# Reading an antibody interface with swinepox K3

The target is the protein K3 homolog of swinepox virus.

Target sequence: MSTMNTLAFCYGLPNINDITQGIIFVRNNIFYSYLTDYAMEACILNYINIRADKIEDLKKSLVGKTISVRVIRVDVLKGYIDVSIV

Starting antibody Fv: VH: QVQLLESGGKLVKPGGSLRLSCAASGFTFSYNDMIWIRQAPGKGLEWISYISANGILKIYADSLMGRFTISRDNAKNSLYLQMNSLRTEDTAVYYCARLNIGPSSRGDYIDYGFHWGQGTLVTVSS VL: DIVMTQSPLSLPVTPGEPASISCRSSQSLVSIRGENILEWYLQKPGQSPQLLIYLASNRASGVPDRFSGSGSGTDFTLKISRVEAEDAGVYYCMQRYMKPFTFGGGTKVEIK

In silico complex, binder last:
């Protein structure tokens, strides 16, 4: 066992109200969290659309950080997840 | 039941300072973004400040001109507003509010909205 | 900041008649999920504001079905199908699309 890599892929969808960890990134001025336990990205509802003069300081303070998020919506048909920061 | 109770409003002279508190109960305070809103007598509602659930993001209305500071203590379920260099135009009822971001009761929509406190009156007068 | 413009500023209404309040935003309130992030509040005399409608058209819990919200993008409407005496107060629209959040100037509904 110590000389053998066991690769296990366990991908599922999070449940509504789960608390999970995510790494913050930004795409097109929208903040997302990469949910490491699920290999899924989620939109961070707390930070949707911040006035432009405020967003650069927020990027500097948040991007790349691991944070706790609460799962708010999982839309399987449209393929997206929404979370809030906790 | 969700309860927000503001305190600390009183009569203050121009140039003075005042700290408002908001005590929260009936929900997980640390999961929720919080805001302060004010309403001058006979006037409309004005958003003044926002703080994220974890306290990292704070946003202020430009009209405050750097005179107010929002803060929270999640261990005490409390939200604060420090007001400095007060002016007569700051006279208002100050409300704290919980920004609701949660699943809807049917699970199909984001449940947005506010839960408002009762308000506390700040009067700035000579 | 997103400017929210309400009309009319004052709306006297005969009990039992319909009422309609308009709210216009200076830019689209449609999120990346296609939702209109607009809310309606009622502030009755001497009370804190209470939520009526969220996401432009969803009634909040406990809100009577005589209240309805509609609209999309920049133009939104709150309708009361049959106004009752308890509906008197000041109605506000608010955008929750972009921080800072902003309110309309209010519409005072008076029962004649």

All structures and binding outcomes here are computed, and none has been checked by experiment. H: and L: mark heavy- and light-chain residues, unprefixed residues are the target's, and numbering is sequential along each chain.

The starting design lays CDR-H3 against Ile16, Leu45 and Ile72, and CDR-H2 against Tyr47 and Leu58. CDR-L3 forms backbone hydrogen bonds with Asn49 and Arg51, while salt bridges reach Arg51, Arg73 and Asp82. Each variant is built on the incumbent, the best design so far, and compared with it.

## 1. CDR-H1 and CDR-H3

H:Ser30 grazes Val86, H:Tyr109 grazes Arg73, and H:Asp111 has no steady partner. What do H:Ser30Arg, H:Tyr109Leu and H:Asp111Phe do together?

Computed binding goes up, and this variant becomes the incumbent. H:Leu109 nestles against Ile16, Asn17, Arg70 and Ile72, pairing backbones with Ile72. H:Phe111 covers Leu45 and Asn46, while H:Arg30 still only grazes Val86. Covering this largely hydrophobic patch probably helps, though no mutation is isolated.

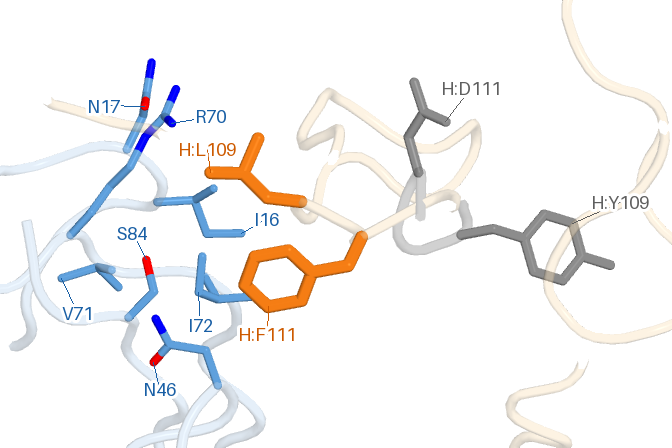
H:Tyr109Leu and H:Asp111Phe near Ile16, Asn46 and Ile72, with the old binder overlaid on the new pose, old side chains gray, new ones orange and target residues blue. Here and below, any dashes link polar atoms that lie close in one sampled model; the discussion ignores those that don't recur across predictions.

## 2. CDR-H2 and CDR-H3

H:Ser52 touches and hydrogen-bonds to Tyr47, while H:Ser105 has no lasting contact. How do H:Ser52Gly and H:Ser105Glu fare?

The pair is predicted to bind better and is carried forward. H:Gly52 only brushes Tyr47, and H:Glu105 finds no steady partner. The contacts do not explain the gain.

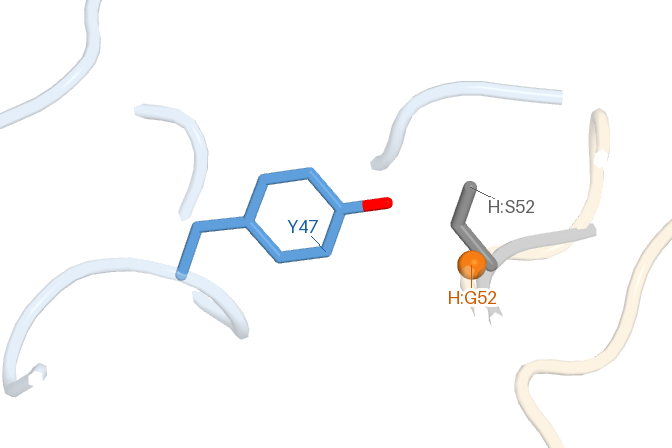
H:Ser52Gly beside Tyr47.

## 3. Positions H:54 and H:109

H:Asn54 rests on Ile85, and H:Leu109 on Ile16, Arg70 and Ile72. What follows from H:Asn54Gln with H:Leu109Ile?

Predicted affinity is far lower. H:Ile109 keeps the backbone bond but trades Arg70 for Asn17. H:Gln54 moves to Val86, and H:Tyr31 loses Ile19 and Val86, suggesting that the longer side chain displaces its neighbor.

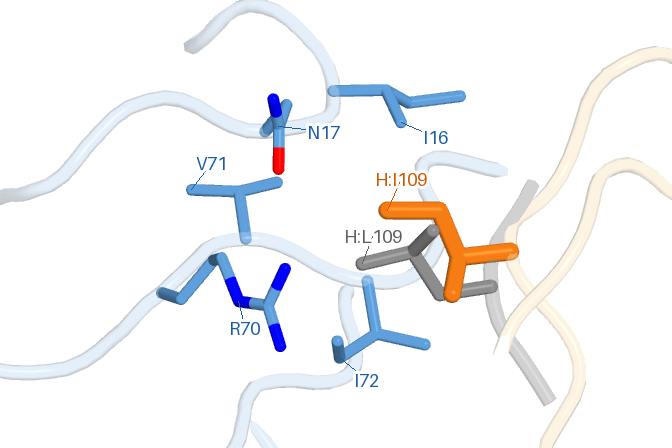
H:Leu109Ile among Ile16, Asn17, Arg70 and Ile72.

## 4. Polar contacts on both chains

H:Asp33 hydrogen-bonds to Asn46, L:Arg33 forms a salt bridge with Asp82, and L:Lys99 bonds to the backbone at Asn46, Asn49 and Arg51. What about H:Asp33Ile, L:Arg33Lys and L:Lys99Val?

Computed binding drops sharply, and the model cannot place the antibody reliably. Isoleucine and valine lack hydrogen-bonding side chains, so losing the links to Asn46 is a plausible cause.

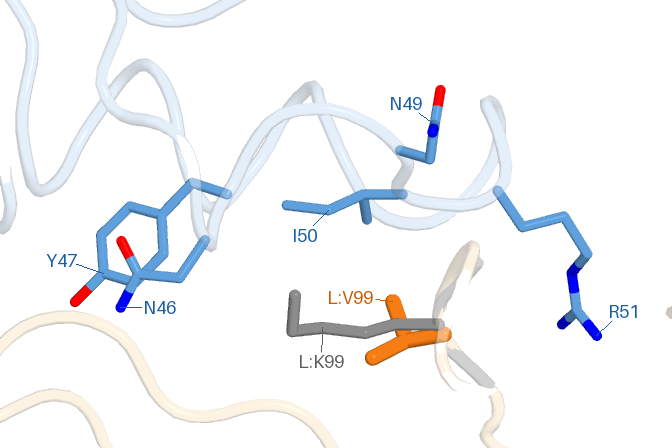
L:Lys99Val near Asn46, Asn49 and Arg51, overlaid on the incumbent's pose.

## 5. Positions H:50 and H:109

H:Tyr50 skims Asn46 and Tyr47, while H:Leu109 sits against Ile16, Arg70 and Ile72. Where do H:Tyr50Phe and H:Leu109Val lead?

The variant ranks far lower, with no dependable pose. Valine, like isoleucine, branches next to the backbone and may fit this site less well than leucine, although the lost tyrosine hydroxyl could also matter.

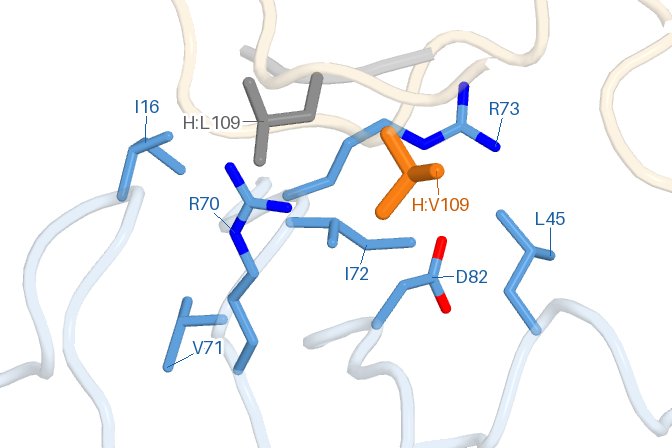
H:Leu109Val near Ile16, Arg70 and Ile72, overlaid on the incumbent's pose.

## 6. CDR-H3 and CDR-L3

H:Asp108 lies against Arg73, H:Phe111 against Leu45, Asn46 and Ile72, and L:Tyr97 against Asn49. What comes of H:Asp108Tyr, H:Phe111His and L:Tyr97Asp?

They are expected to hurt badly, and the binding mode becomes uncertain. Histidine probably suits the hydrophobic patch less well, but the other mutations also remove a negative charge beside Arg73 and a ring beside Asn49.

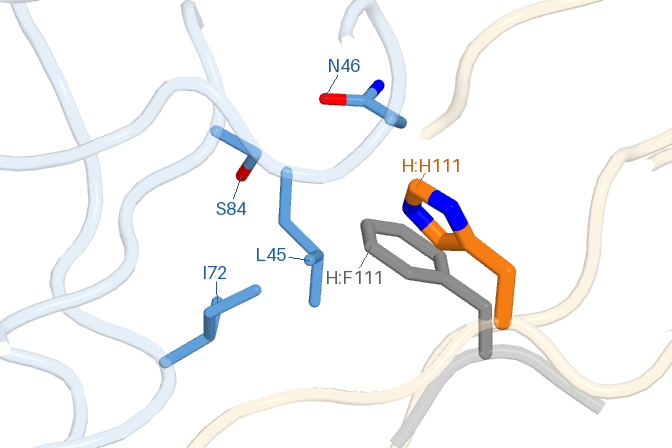
H:Phe111His near Leu45, Asn46 and Ile72, overlaid on the incumbent's pose.

## 7. CDR-H2 and CDR-L1

H:Leu57 contacts Tyr47, Leu58 and Leu62, and L:Glu35 pairs with Arg73. How does the design respond to H:Leu57Ile and L:Glu35Asn?

It is predicted to bind much worse, and no trustworthy pose emerges. Neutral asparagine cannot keep the salt bridge, and isoleucine may fit the hydrophobic surface differently.

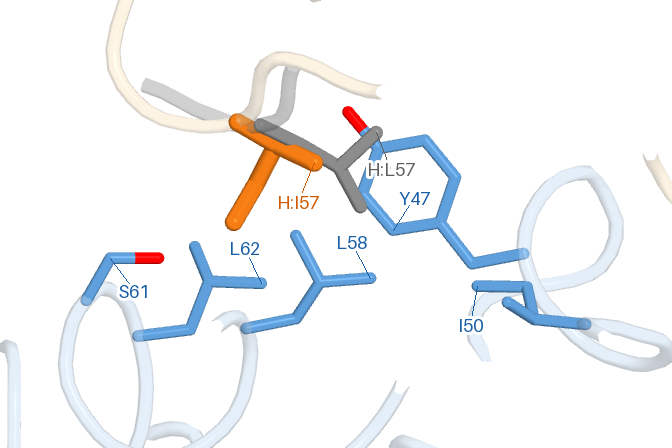
H:Leu57Ile near Tyr47, Leu58 and Leu62, overlaid on the incumbent's pose.

## 8. Positions H:50 and H:54

H:Tyr50 lightly touches Asn46 and Tyr47, and H:Asn54 meets Ile85. What happens with H:Tyr50Asp and H:Asn54Tyr?

Computed binding goes down steeply. H:Asp50 has no steady contact, and H:Asp33 loses its bond to Asn46. H:Tyr54 takes over Ile19 and Val86 from H:Tyr31, again suggesting that a larger residue here crowds its neighbor.

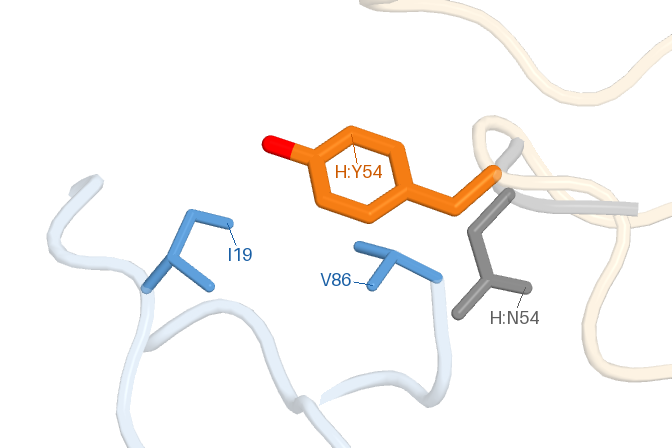
H:Asn54Tyr beside Ile19 and Val86, with the old binder overlaid on the new pose.

## 9. Along CDR-H2

H:Gly52 brushes Tyr47, H:Ile56 rests on Ser61 and Leu62, and H:Lys58 grazes Leu58. What is the effect of H:Gly52Leu, H:Ile56Leu and H:Lys58Arg?

This variant ranks lower. H:Leu52 now presses against Tyr47 and Ile85, H:Leu56 trades Ser61 for Lys65, and H:Arg58 has no lasting partner. The contacts offer no clear reason, though the loop may favor glycine's flexibility at H:52.

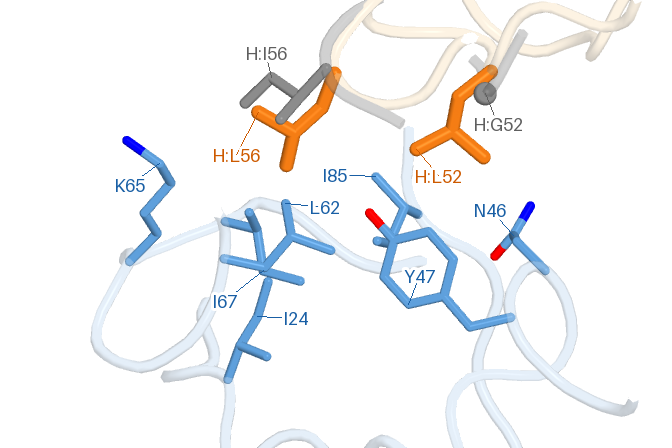
H:Gly52Leu and H:Ile56Leu near Tyr47, Leu62, Lys65 and Ile85.

## 10. Positions H:54, H:57 and H:108

H:Asn54 touches Ile85, H:Leu57 lies among Tyr47, Leu58 and Leu62, and H:Asp108 meets Arg73. What should we expect from H:Asn54Lys, H:Leu57Trp and H:Asp108Glu?

Predicted affinity is much lower, and the antibody's placement is unresolved. Every replacement is larger, so crowding is plausible, particularly from tryptophan.

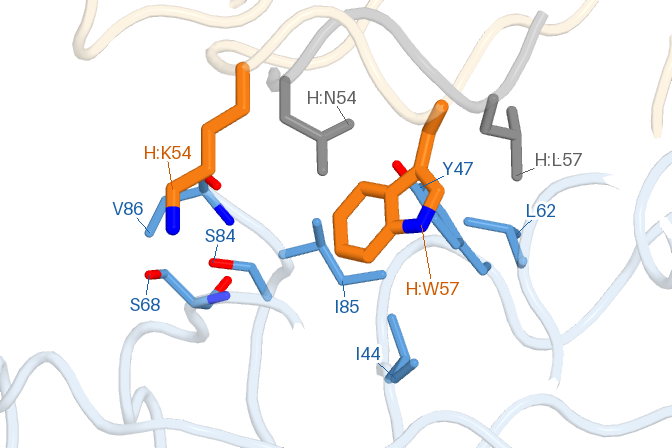
H:Leu57Trp and H:Asn54Lys near Tyr47, Leu62 and Ile85, overlaid on the incumbent's pose.

## 11. Tyrosines on both chains

H:Tyr50 skims Asn46 and Tyr47, while L:Tyr97 lies against Asn49 and bonds to it through its own backbone. How do H:Tyr50Asn and L:Tyr97Gln compare?

The pair is predicted to bind worse. L:Gln97 keeps the backbone bond but loses the packing, and H:Asn50 only brushes Tyr47. Other residues gain contacts with Tyr47, yet those with Ile19 and Ile85 are lost. The rings may help seat the loops.

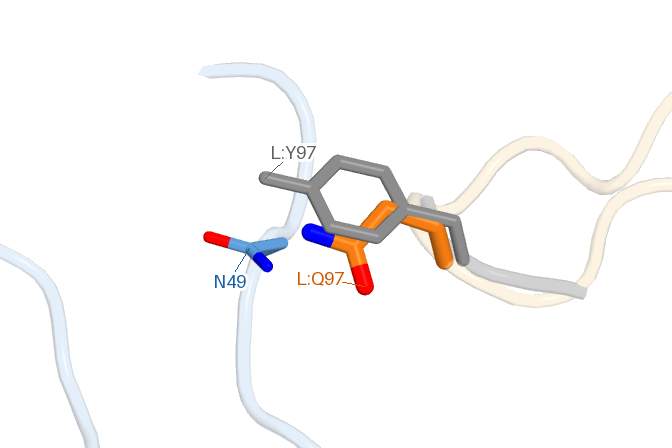
L:Tyr97Gln beside Asn49.

## 12. Heavy-chain isoleucines

H:Ile59 contacts Ile50, Lys54 and Leu58, and H:Ile101 contacts Ile72. What do H:Ile59Met and H:Ile101Trp bring?

Computed binding falls a long way, leaving the pose in doubt. Both sites stay hydrophobic, so shape is the likelier problem: methionine is more flexible and tryptophan much bulkier.

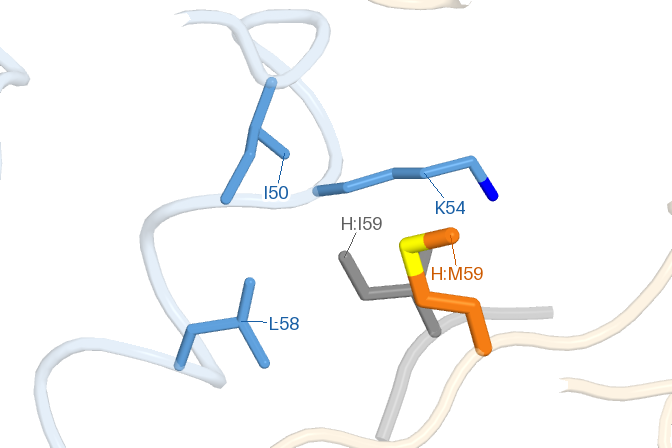
H:Ile59Met near Ile50, Lys54 and Leu58, overlaid on the incumbent's pose.

## 13. Across the heavy-chain loops

H:Arg30 grazes Val86, H:Ile56 touches Ser61 and Leu62, and H:Asp108 lies against Arg73. What results from H:Arg30Ser, H:Ile56Leu and H:Asp108Pro?

The combination ranks far lower, and the model settles on no reliable arrangement. Proline removes a charge and restricts the backbone just before H:Leu109 pairs with Ile72, making it a reasonable but unproven suspect.

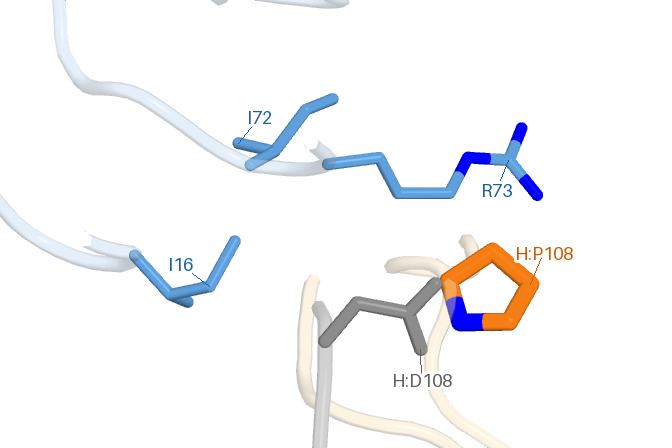
H:Asp108Pro near Ile16, Ile72 and Arg73, overlaid on the incumbent's pose.

## 14. Positions H:111, L:98 and L:100

H:Phe111 covers Leu45, Asn46 and Ile72, L:Met98 meets Asn49, and L:Pro100 meets Arg51 and Lys54. How do H:Phe111Leu, L:Met98Gly and L:Pro100Lys play out?

They are expected to hurt greatly, and the pose is uncertain. Glycine and the loss of proline may loosen CDR-L3, lysine brings a positive charge toward basic residues, and leucine offers less surface than phenylalanine.

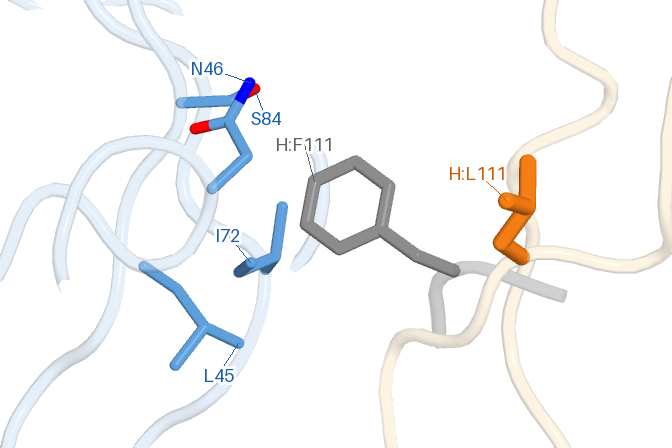
H:Phe111Leu near Leu45, Asn46 and Ile72, overlaid on the incumbent's pose.

## 15. Positions H:57 and H:107

H:Leu57 contacts Tyr47, Leu58 and Leu62, while H:Gly107 just reaches Ile16. What about H:Leu57Val with H:Gly107Met?

Predicted affinity is lower. H:Val57 keeps the same partners, and CDR-H3 gains contacts, including H:Met107 against Ile16. However, neighboring CDR-H2 residues let go of Ile50, Leu62 and Ile85, which may outweigh those gains.

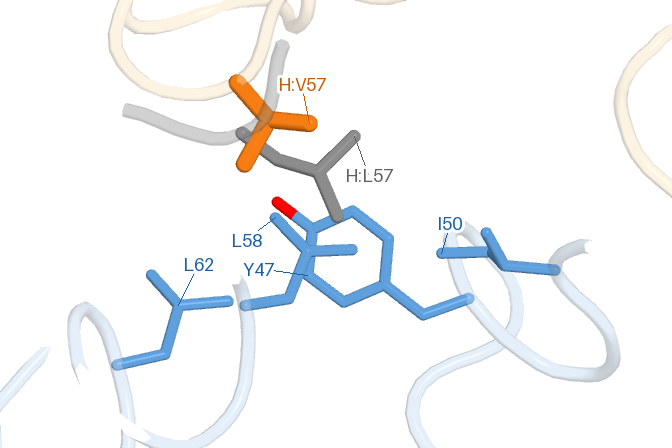
H:Leu57Val among Tyr47, Ile50, Leu58 and Leu62.

## What this target wants from a binder

The best design is variant 2, carrying H:Ser30Arg, H:Ser52Gly, H:Ser105Glu, H:Tyr109Leu and H:Asp111Phe. It is predicted to bind far better than the start, with a confidently modelled interface.

Final sequence: VH: QVQLLESGGKLVKPGGSLRLSCAASGFTFRYNDMIWIRQAPGKGLEWISYIGANGILKIYADSLMGRFTISRDNAKNSLYLQMNSLRTEDTAVYYCARLNIGPSERGDLIFYGFHWGQGTLVTVSS VL: DIVMTQSPLSLPVTPGEPASISCRSSQSLVSIRGENILEWYLQKPGQSPQLLIYLASNRASGVPDRFSGSGSGTDFTLKISRVEAEDAGVYYCMQRYMKPFTFGGGTKVEIK

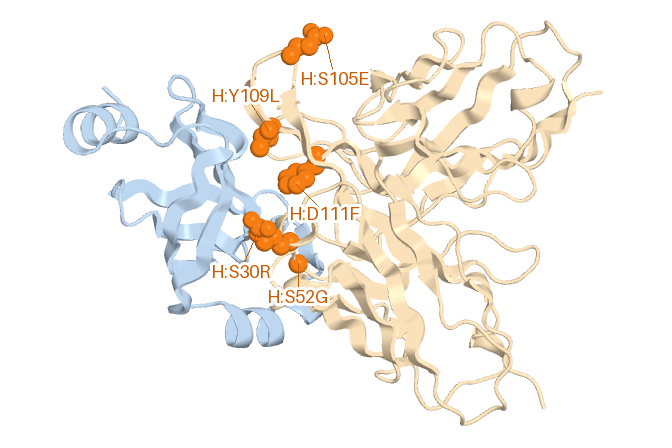
The final complex, with the target pale blue, the binder pale orange and side chains that differ from the start as orange spheres.

Because mutations came in groups, each positional preference is an inference. The predictions favor hydrophobic cover for Ile16, Leu45 and Ile72, supplied by H:Leu109, H:Phe111 and H:Ile101. The surface around Tyr47, Ile50, Leu58 and Leu62 suits the aliphatic H:Ile56, H:Leu57 and H:Ile59, with small residues at H:52 and H:54 and tyrosine at H:50.

They also favor keeping the polar anchors: H:Asp33 at Asn46, L:Tyr97 and L:Lys99 along Asn49 to Arg51, acidic H:Asp62 and L:Asp1 at Arg51, L:Glu35 at Arg73, and basic H:Arg106 and L:Arg33 at Asp75 and Asp82.

They argue against added bulk at H:54 or H:101, swapping the leucines at H:57 and H:109 for isoleucine or valine, removing polar anchors, and disturbing the backbones of CDR-H3 or CDR-L3.